# Substitutions in a minibinder against an ACT domain protein

The starting design is a 92-residue minibinder that lies along a strand of its target, an ACT domain-containing protein from Actinomycetota.

Target sequence: MLEEIVVQTKDEPGTLAGVGELLGNAGVNIETLAASNVFGSGVVHIVVDDGEDAAELLRSNGYKVISCRSVMTATLDDSPGALGQYCRRLADAGVEISAAYMAKRAGGESELIFAVDDLEAAQGA

Starting binder: SLSEEEVITVKLKSLKGLSSAQFMAEAFDIAMEETLKAFGLTLDDISKIKSMAIIFEDGLAILNVLFDDGSVATAVFDEDGNLVIRLRRADS

In silico complex, binder last:
């Protein structure tokens, strides 16, 4: 099950690479990651297969883990309008979206990942 | 290697007055289209994206794109219609 880990970091060069190396050296499969550097603070969003183990590894190496939660996955065609339509469907179901990710899998398929406030409601929508 | 950073600023229509969901959907489409345009691409070229993420925070939409060739972009779009794209092109 994919989970999103949100980590607060200092806005320093190499922080994103450091997170990637730490998790990669531990054999953690990273589906995708993104950084947000707003107002001088760094926040890294990391999507992994086993978030509990990854979060503990990050904590033990000095990273501040803000959250770790399950994410919803969907397969969409390559139409750019499809993401917006899907976001509207989730909103109509009362689901808030904090982040969305799209990445090619090893087999060449594209997968869409949503971090949401109510996973069960998102899956029923 | 990557080029030096380029900064592109675009003023677009205001999205004020939209619900949170409407802002998210519109901001994503606009930021993606303008980011692709900065690379001479269109929405038909989304298959050239290796990965992307969009984060919604404090009335901002923050889009990160990694292209198959290694080029990168970060686009920040606000409710007032201000879009700033920071990009670096892969250097062959």
């Amino acid at each position: 099950m994919l989970e999103e880990i949100v980590v607060q970091t200092k806005d320093e060069p190499g922080t994103l690479a450091g997170v990637g190396e730490l998790l990669g050296n531990a054999g953690v499969n990273i589906e995708t990651l993104a950084a947000s550097n707003v107002f001088g603070s760094g926040v890294v969003h990391i999507v992994v297969d086993d978030g509990e183990d990854a979060a503990e590894l990050l904590r033990s190496n000095g990273y501040k883990v803000i959250s770790c939660r399950s994410v919803m996955t969907a397969t969409l065609d390559d139409s750019p309008g499809a993401l917006g339509q899907y976001c509207r469907r989730l909103a109509d179901a009362g689901v808030e979206i904090s982040a969305a990710y799209m990445a090619k899998r090893a087999g060449g398929e594209s997968e869409l990942i949503f971090a949401v406030d109510d996973l069960e409601a998102a899956q029923g929508a | 290697s990557l080029s030096e950073e380029e900064v592109i600023t675009v003023k677009l229509k205001s999205l004020k007055g939209l619900s949170s969901a409407q802002f998210m959907a519109e901001a994503f489409d606009i930021a993606m289209e303008e980011t692709l345009k900065a690379f001479g691409l269109t929405l038909d070229d989304i298959s050239k994206i290796k990965s992307m993420a969009i984060i919604f925070e404090d009335g901002l939409a923050i889009l990160n794109v990694l292209f198959d060739d290694g080029s990168v972009a970060t686009a920040v779009f606000d409710e007032d219609g201000n879009l700033v794209i920071r990009l670096r092109r892969a250097d062959s």

The binder's second strand pairs with the target, K50, M52, I54 and F56 forming backbone hydrogen bonds with target K104, M102, A100 and S98. From its first helix, A21, M24 and F28 rest on target A91, I97 and L83. Residues belong to the binder unless labeled as the target's.

All structures and binding outcomes here are predictions from a modeled interface, not measurements. Each mutant is made from and compared with the baseline, the best design so far.

## L43P and I54L

Loop residue L43 touches target P80, and I54 lies against target A100. Predicted binding is essentially unchanged. Proline keeps the loop contact, while L54 retains only the backbone bond, suggesting that side-chain packing there matters little. The starting design remains the baseline.

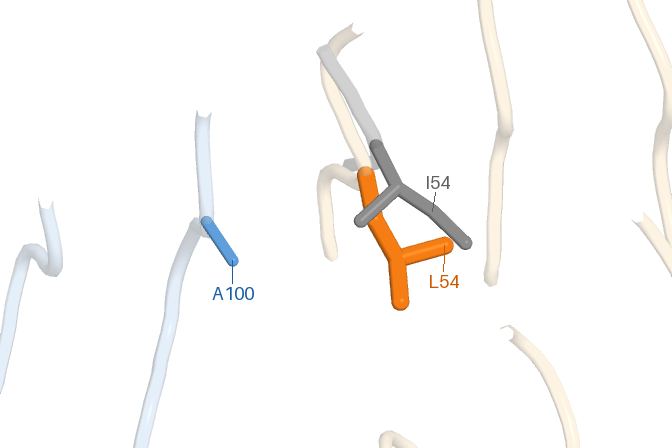
I54L beside target A100, with the old side chain gray, the new one orange and the target blue. These views use one predicted model apiece and draw its polar contacts as dashes; the text goes by what most predictions agree on, which may be fewer bonds.

## A21L and I55S

A21 meets target A91, and I55 leans on target H45. The pair is predicted to weaken binding greatly. No reliable pose emerges, so crowding by leucine cannot be distinguished from lost packing by serine.

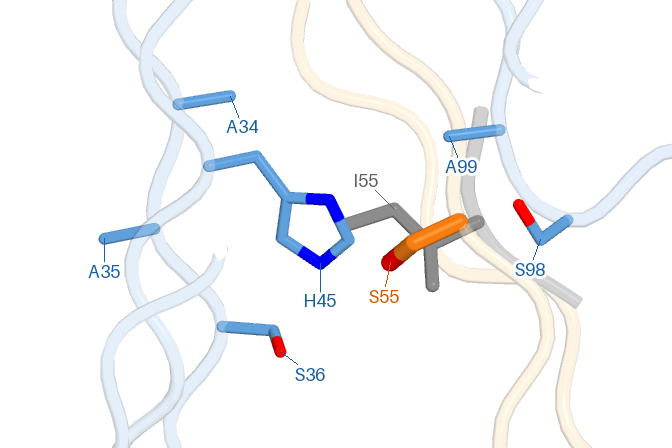
I55S near target S36, H45 and A99.

## Q22N, I46Y and F56L

Helix residue Q22 has no steady partner, loop residue I46 touches target D78 and M102, and F56 pairs with target S98. Predicted binding is greatly improved, and this mutant becomes the baseline.

Y46 spans target D78, S79 and P80, L56 adds packing on target S98, and N22 grazes target A91. E57 also gains contacts with target V43 and H45. A broad ring may suit the target loop, although no substitution is isolated.

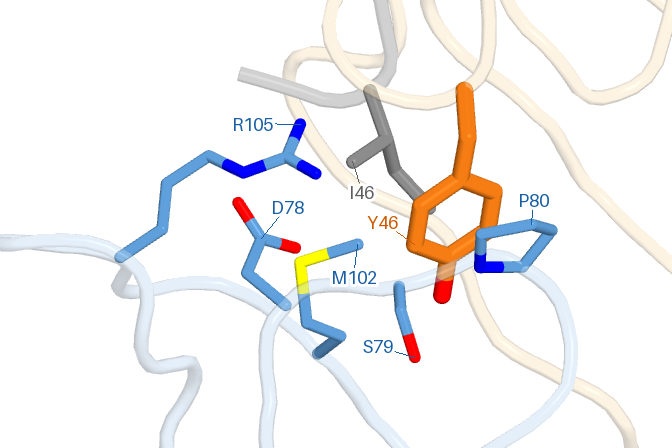
I46Y with target D78, S79 and P80.

## F28L, I49D and I54Y

F28 rests on target L83, loop residue I49 makes a backbone hydrogen bond to target R105, and I54 contacts target A100. The mutant is predicted to bind far worse and cannot be placed with confidence. Losing the helix ring or adding a charge could be responsible, and tyrosine may contribute.

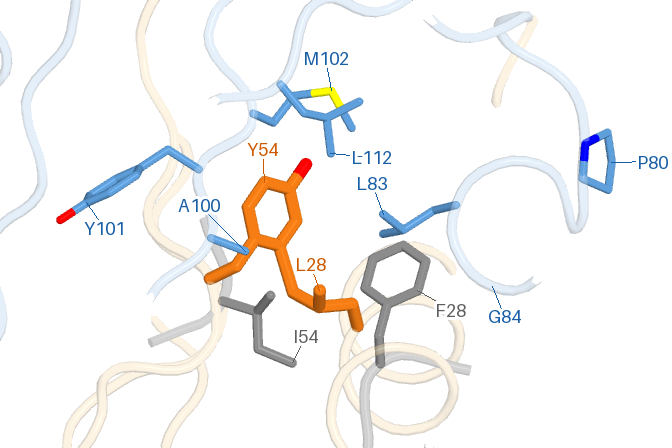
I54Y and F28L near target L83, A100 and M102.

## A25M, I55L and E57K

A25 sits against target C87 and R88. I55 touches target H45, to which E57 hydrogen-bonds while resting on target V43. These substitutions are expected to hurt severely. The pose is uncertain, but methionine may crowd the target helix, or lysine may be a poor partner for the histidine.

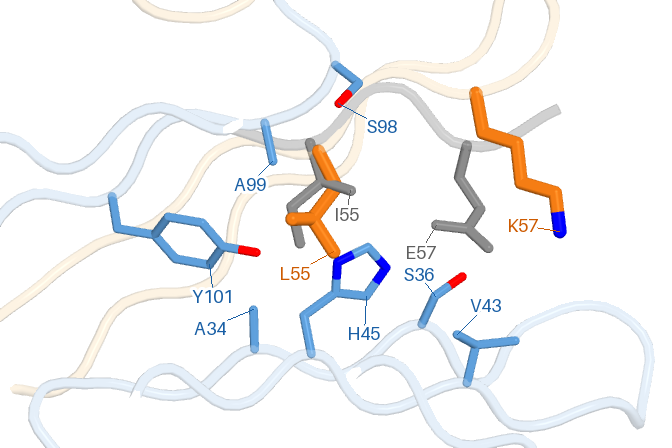
I55L and E57K near target V43 and H45.

## M24R, L43G and Y46F

M24 contacts target I97, while L43 and Y46 cover the loop around target P80. Predicted binding is sharply reduced, with no dependable pose. Burying arginine's charge on a nonpolar surface is a plausible cost, though the loop also loses a side chain and a hydroxyl.

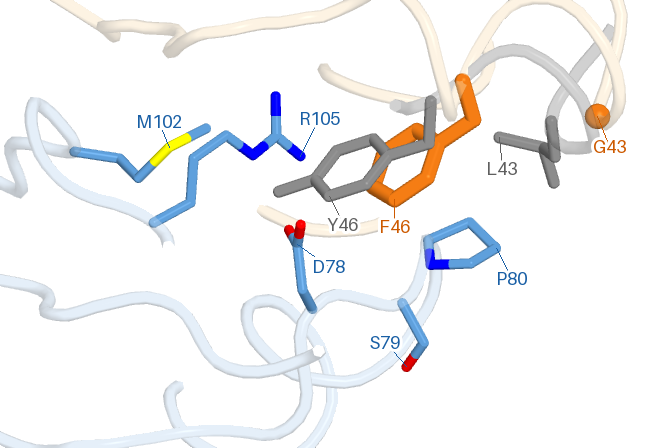
Y46F and L43G laid onto the baseline pose, beside target D78, S79 and P80.

## L43M and I55E

L43 lies on target P80 and I55 on target H45. This combination is predicted to weaken binding. M43 keeps its contact, and E55 hydrogen-bonds to target H45 and touches target A99. However, L56 loses its packing and E57 its contacts, so the new glutamate may compete with E57 for the histidine.

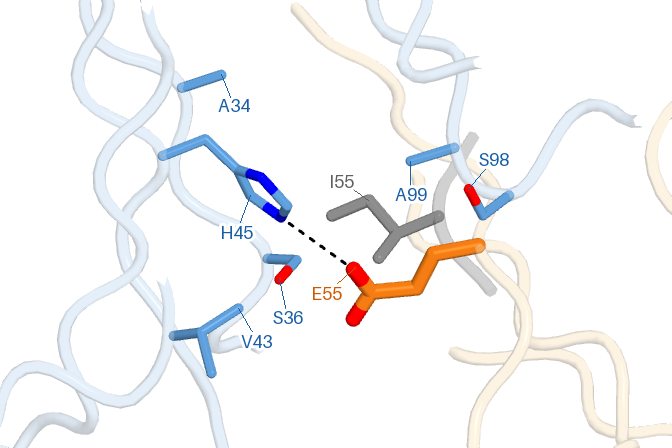
I55E among target V43, H45 and A99.

## M24H and M52Q

M24 meets target I97, and M52 nestles against target L83 and M102. Far worse binding is predicted. No convincing complex forms in the model, perhaps because both replacements bring polar groups to hydrophobic surfaces.

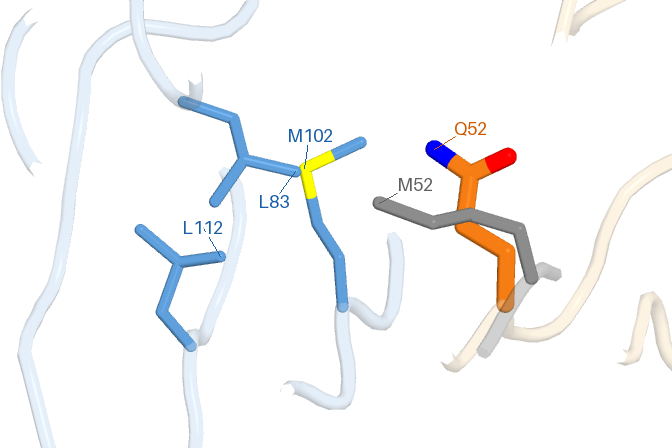
M52Q near target L83, M102 and L112.

## M24F and E34K

Within the helix, M24 touches target I97, whereas E34 has no steady contact. Predicted binding is improved, and both substitutions enter the baseline.

F24 reaches target C87, I97, A99 and A100, while L60 and I62 gain packing on target F39 and V38. Because K34 still has no partner, the likelier cause is the ring filling space between the target's helix and strand.

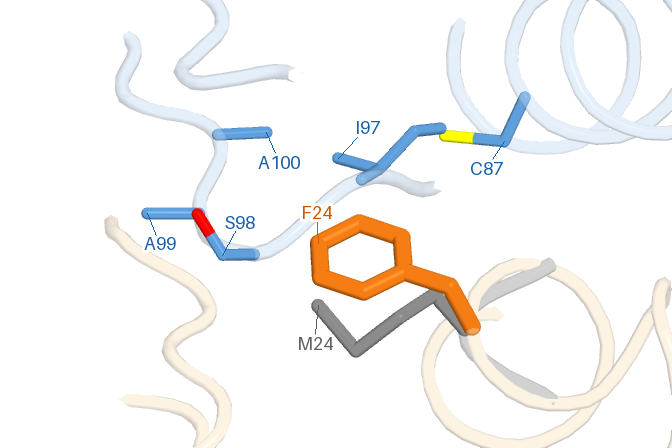
M24F among target C87, I97, A99 and A100.

## F28L, K50R and I62W

F28 contacts target L83, K50 brushes target R105, and I62, in the third strand, rests on target V38. The mutant is predicted to bind much worse.

L28 keeps its partner, R50 pairs with the backbone of target K104, and W62 spreads over target A34, A35, S36, V38 and H45. These contacts do not explain the loss.

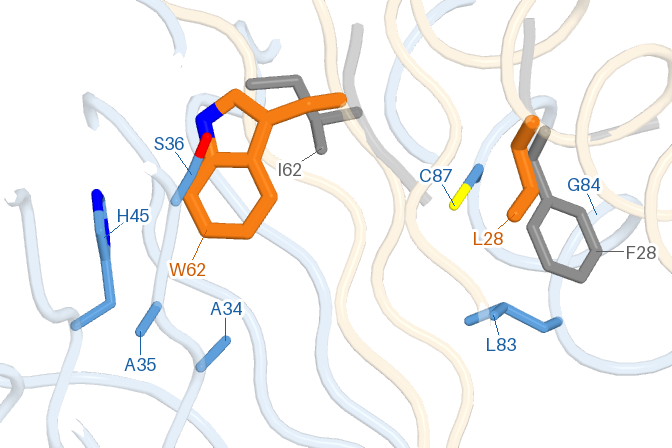
I62W and F28L near target A34, S36, H45 and L83.

## S51L and I55R

S51 only skims target M102, and I55 sits on target H45. Predicted binding is reduced. L51 remains marginal, while R55 hydrogen-bonds to target S36 and H45 and lies against target H45 and A99. L56 loses its packing on target S98. The new bonds may not repay the cost of stripping water from a charge.

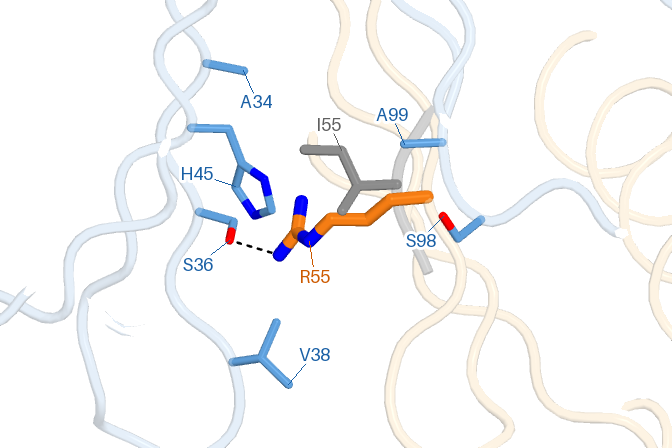
I55R with target S36, H45 and A99.

## I55N, I62L and N64L

I55 and I62 touch target H45 and V38, and N64 hydrogen-bonds to the backbone of target A35. Together the substitutions are expected to hurt greatly. N55 keeps contact with target H45 and bonds to it, while both leucines settle on target S36. Leucine's side chain cannot replace the N64 bond, which may explain part of the loss.

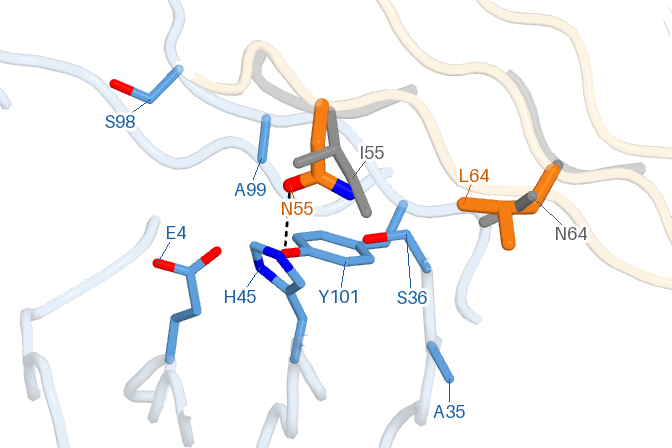
I55N and N64L near target A35, S36 and H45.

## D29E, T35L and I54F

D29 forms a salt bridge with target R88, T35 lacks a steady contact, and I54 meets target A100. Predicted binding is about the same, so the baseline stands. E29 preserves the bridge, L35 finds no partner, and F54 keeps only the backbone bond. S47 loses its bond to target R105, apparently at little cost.

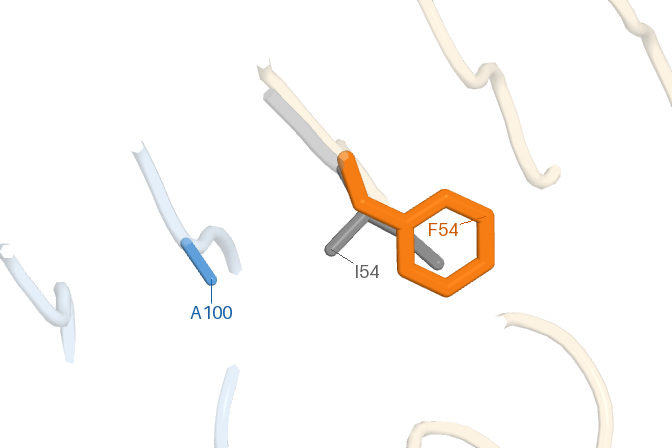
I54F beside target A100.

## F24L and I54W

F24 sits among target C87, I97, A99 and A100, the last shared with I54. A large loss of binding is predicted. L24 has no steady contact, W54 retains just the backbone bond, and the D29 salt bridge disappears. Since position 54 has tolerated leucine and phenylalanine, removal of F24 is the likelier cause, though tryptophan may be too bulky.

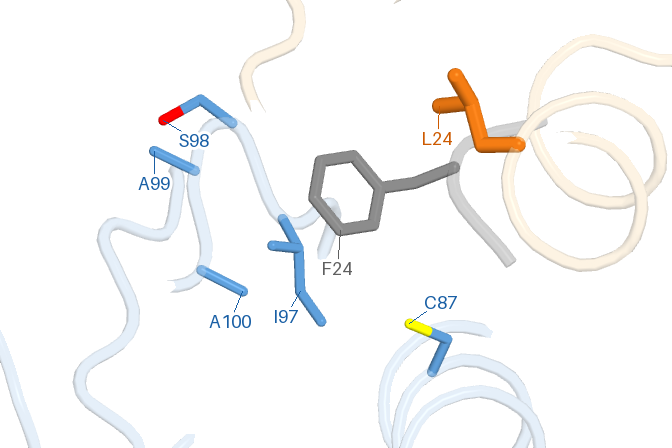
F24L near target C87, I97, A99 and A100.

## I49V and M52F

I49 makes a backbone bond to target R105, and M52 both pairs with and rests on target M102. The mutant is predicted to bind better and becomes the baseline.

Both backbone bonds persist, and F52 touches target L83, M102 and L112. A21, A25 and S51 gain packing on target I97, G84 and A103. The ring probably fills this hydrophobic patch more fully than methionine does.

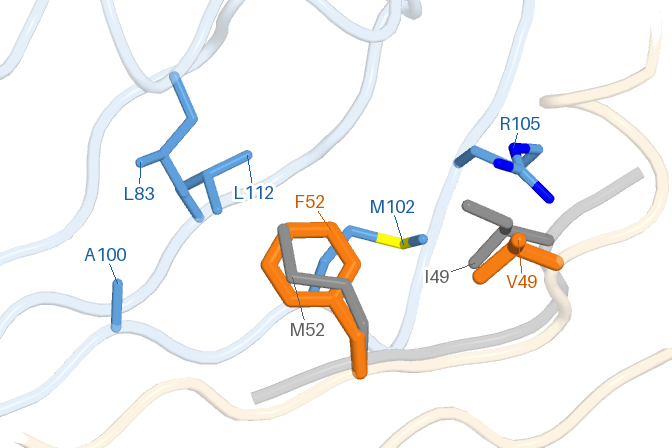
M52F and I49V with target L83, M102, R105 and L112.

## V49I and I54F

V49 bonds to target R105, and I54 lies against target A100. Predicted binding is effectively unchanged, and neither substitution is kept. The backbone bonds survive and E57 gains a bond to target H45, while A21 leaves target I97 and E26 loses a salt bridge. Restoring I49 seems to cost little, which points to F52 as the source of the preceding gain.

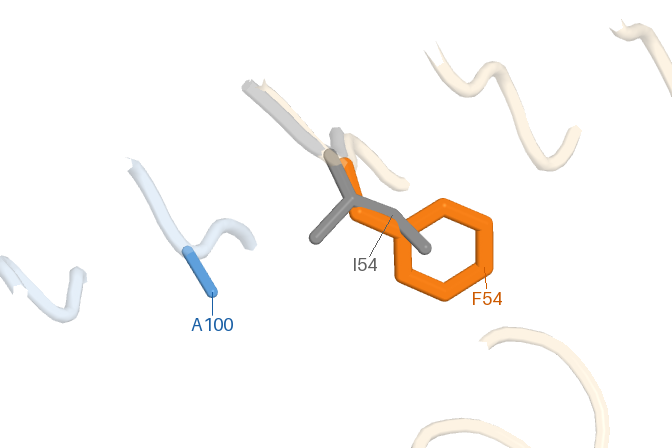
I54F next to target A100.

## E26F, I55L and L56Y

E26 forms a salt bridge with target R88, I55 touches target H45, and L56 contacts target S98. The set is expected neither to help nor to hurt, leaving the baseline in place.

F26 loses the bridge, Y56 keeps only its backbone bond, and L55 meets target A34, H45 and Y101. Leucine thus seems acceptable at 55, casting suspicion on its earlier companions, A25M and E57K.

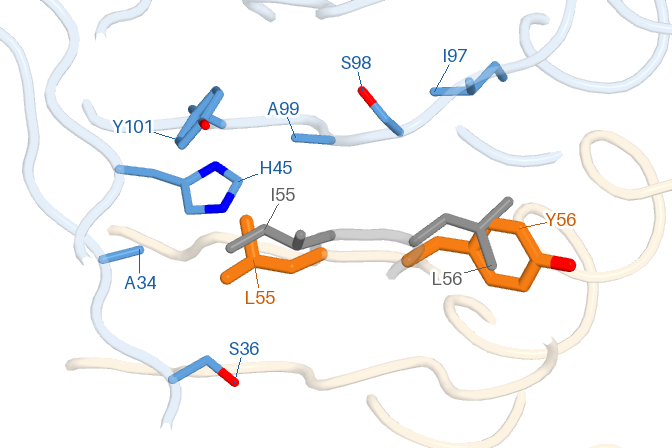
I55L and L56Y near target A34, H45, S98 and Y101.

## A53R and E57R

A53 lies on target Y101, and E57 lightly touches target V43 and H45. The substitutions are predicted to weaken binding.

R53 contacts target A34 and Y101 and bonds to the backbone of target A35, while R57 bonds to target S41 and rests on target V43. S51 loses its packing and N64 its bond to target A35, suggesting that arginine displaces an existing partner.

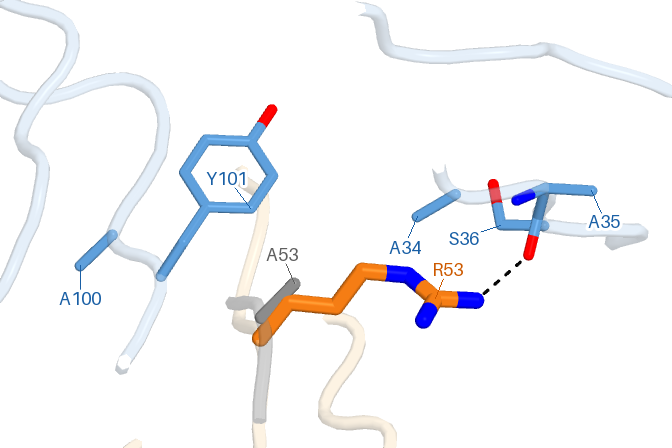
A53R with target A34, A35 and Y101.

## E26Q and L56T

E26 pairs its charge with target R88, and L56 leans on target S98. Little change in binding is predicted, and the baseline is retained. Q26 loses the bridge, while T56 keeps the strand pairing and adds bonds to the backbone of target I97 and S98. Packing shifts elsewhere too, so gains and losses may cancel.

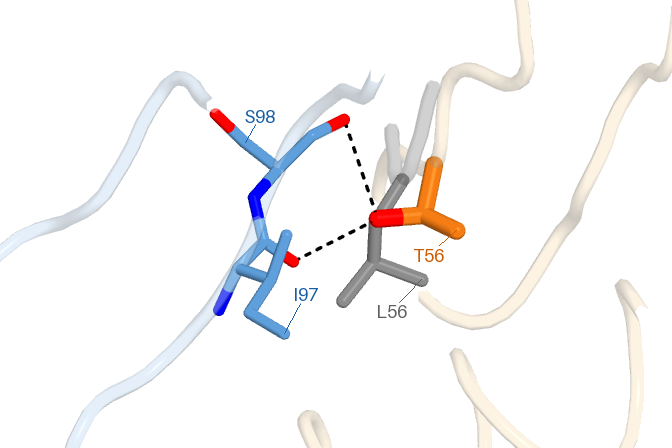
L56T beside target I97 and S98.

## The resulting design

The best design carries Q22N, M24F, E34K, I46Y, I49V, M52F and F56L, and is predicted to bind far better than the start, with a confidently modeled interface.

Final binder: SLSEEEVITVKLKSLKGLSSANFFAEAFDIAMEKTLKAFGLTLDDYSKVKSFAIILEDGLAILNVLFDDGSVATAVFDEDGNLVIRLRRADS

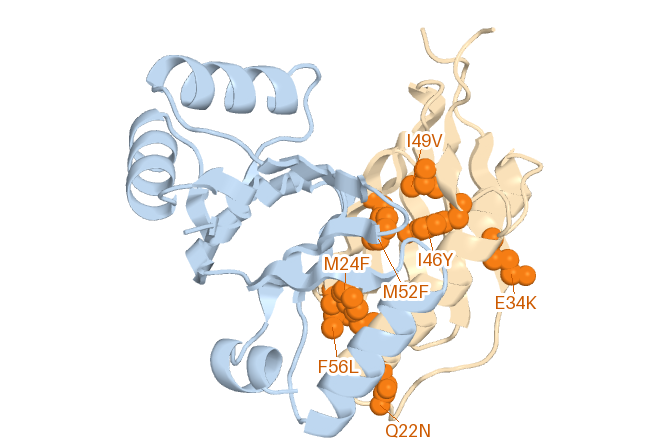
The whole complex, with the target pale blue, the binder pale orange and side chains that differ from the start as orange spheres.

## What the target wants from a binder

The predictions favor a strand whose positions 52, 54 and 56 pair with target M102, A100 and S98, supported by aromatic side chains. F24 fits between target C87, I97 and A100, F52 covers target L83, M102 and L112, and Y46 lies along target D78 to P80. Each arrives with other substitutions, so its individual role is inferred.

They also favor keeping F28, small residues at 21, 25 and 53, isoleucine or leucine at 55, and the N64 bond to target A35. An acid at 29 complements target R88. Positions 26, 54 and 56 are more permissive, although tyrosine and tryptophan at 54 appear only in mutants predicted to bind far worse.

The substitutions to avoid, on these predictions, put polar or charged side chains at 24, 52 or 55, shrink the rings at 24 or 28, or add contacts by displacing those a neighbor already makes.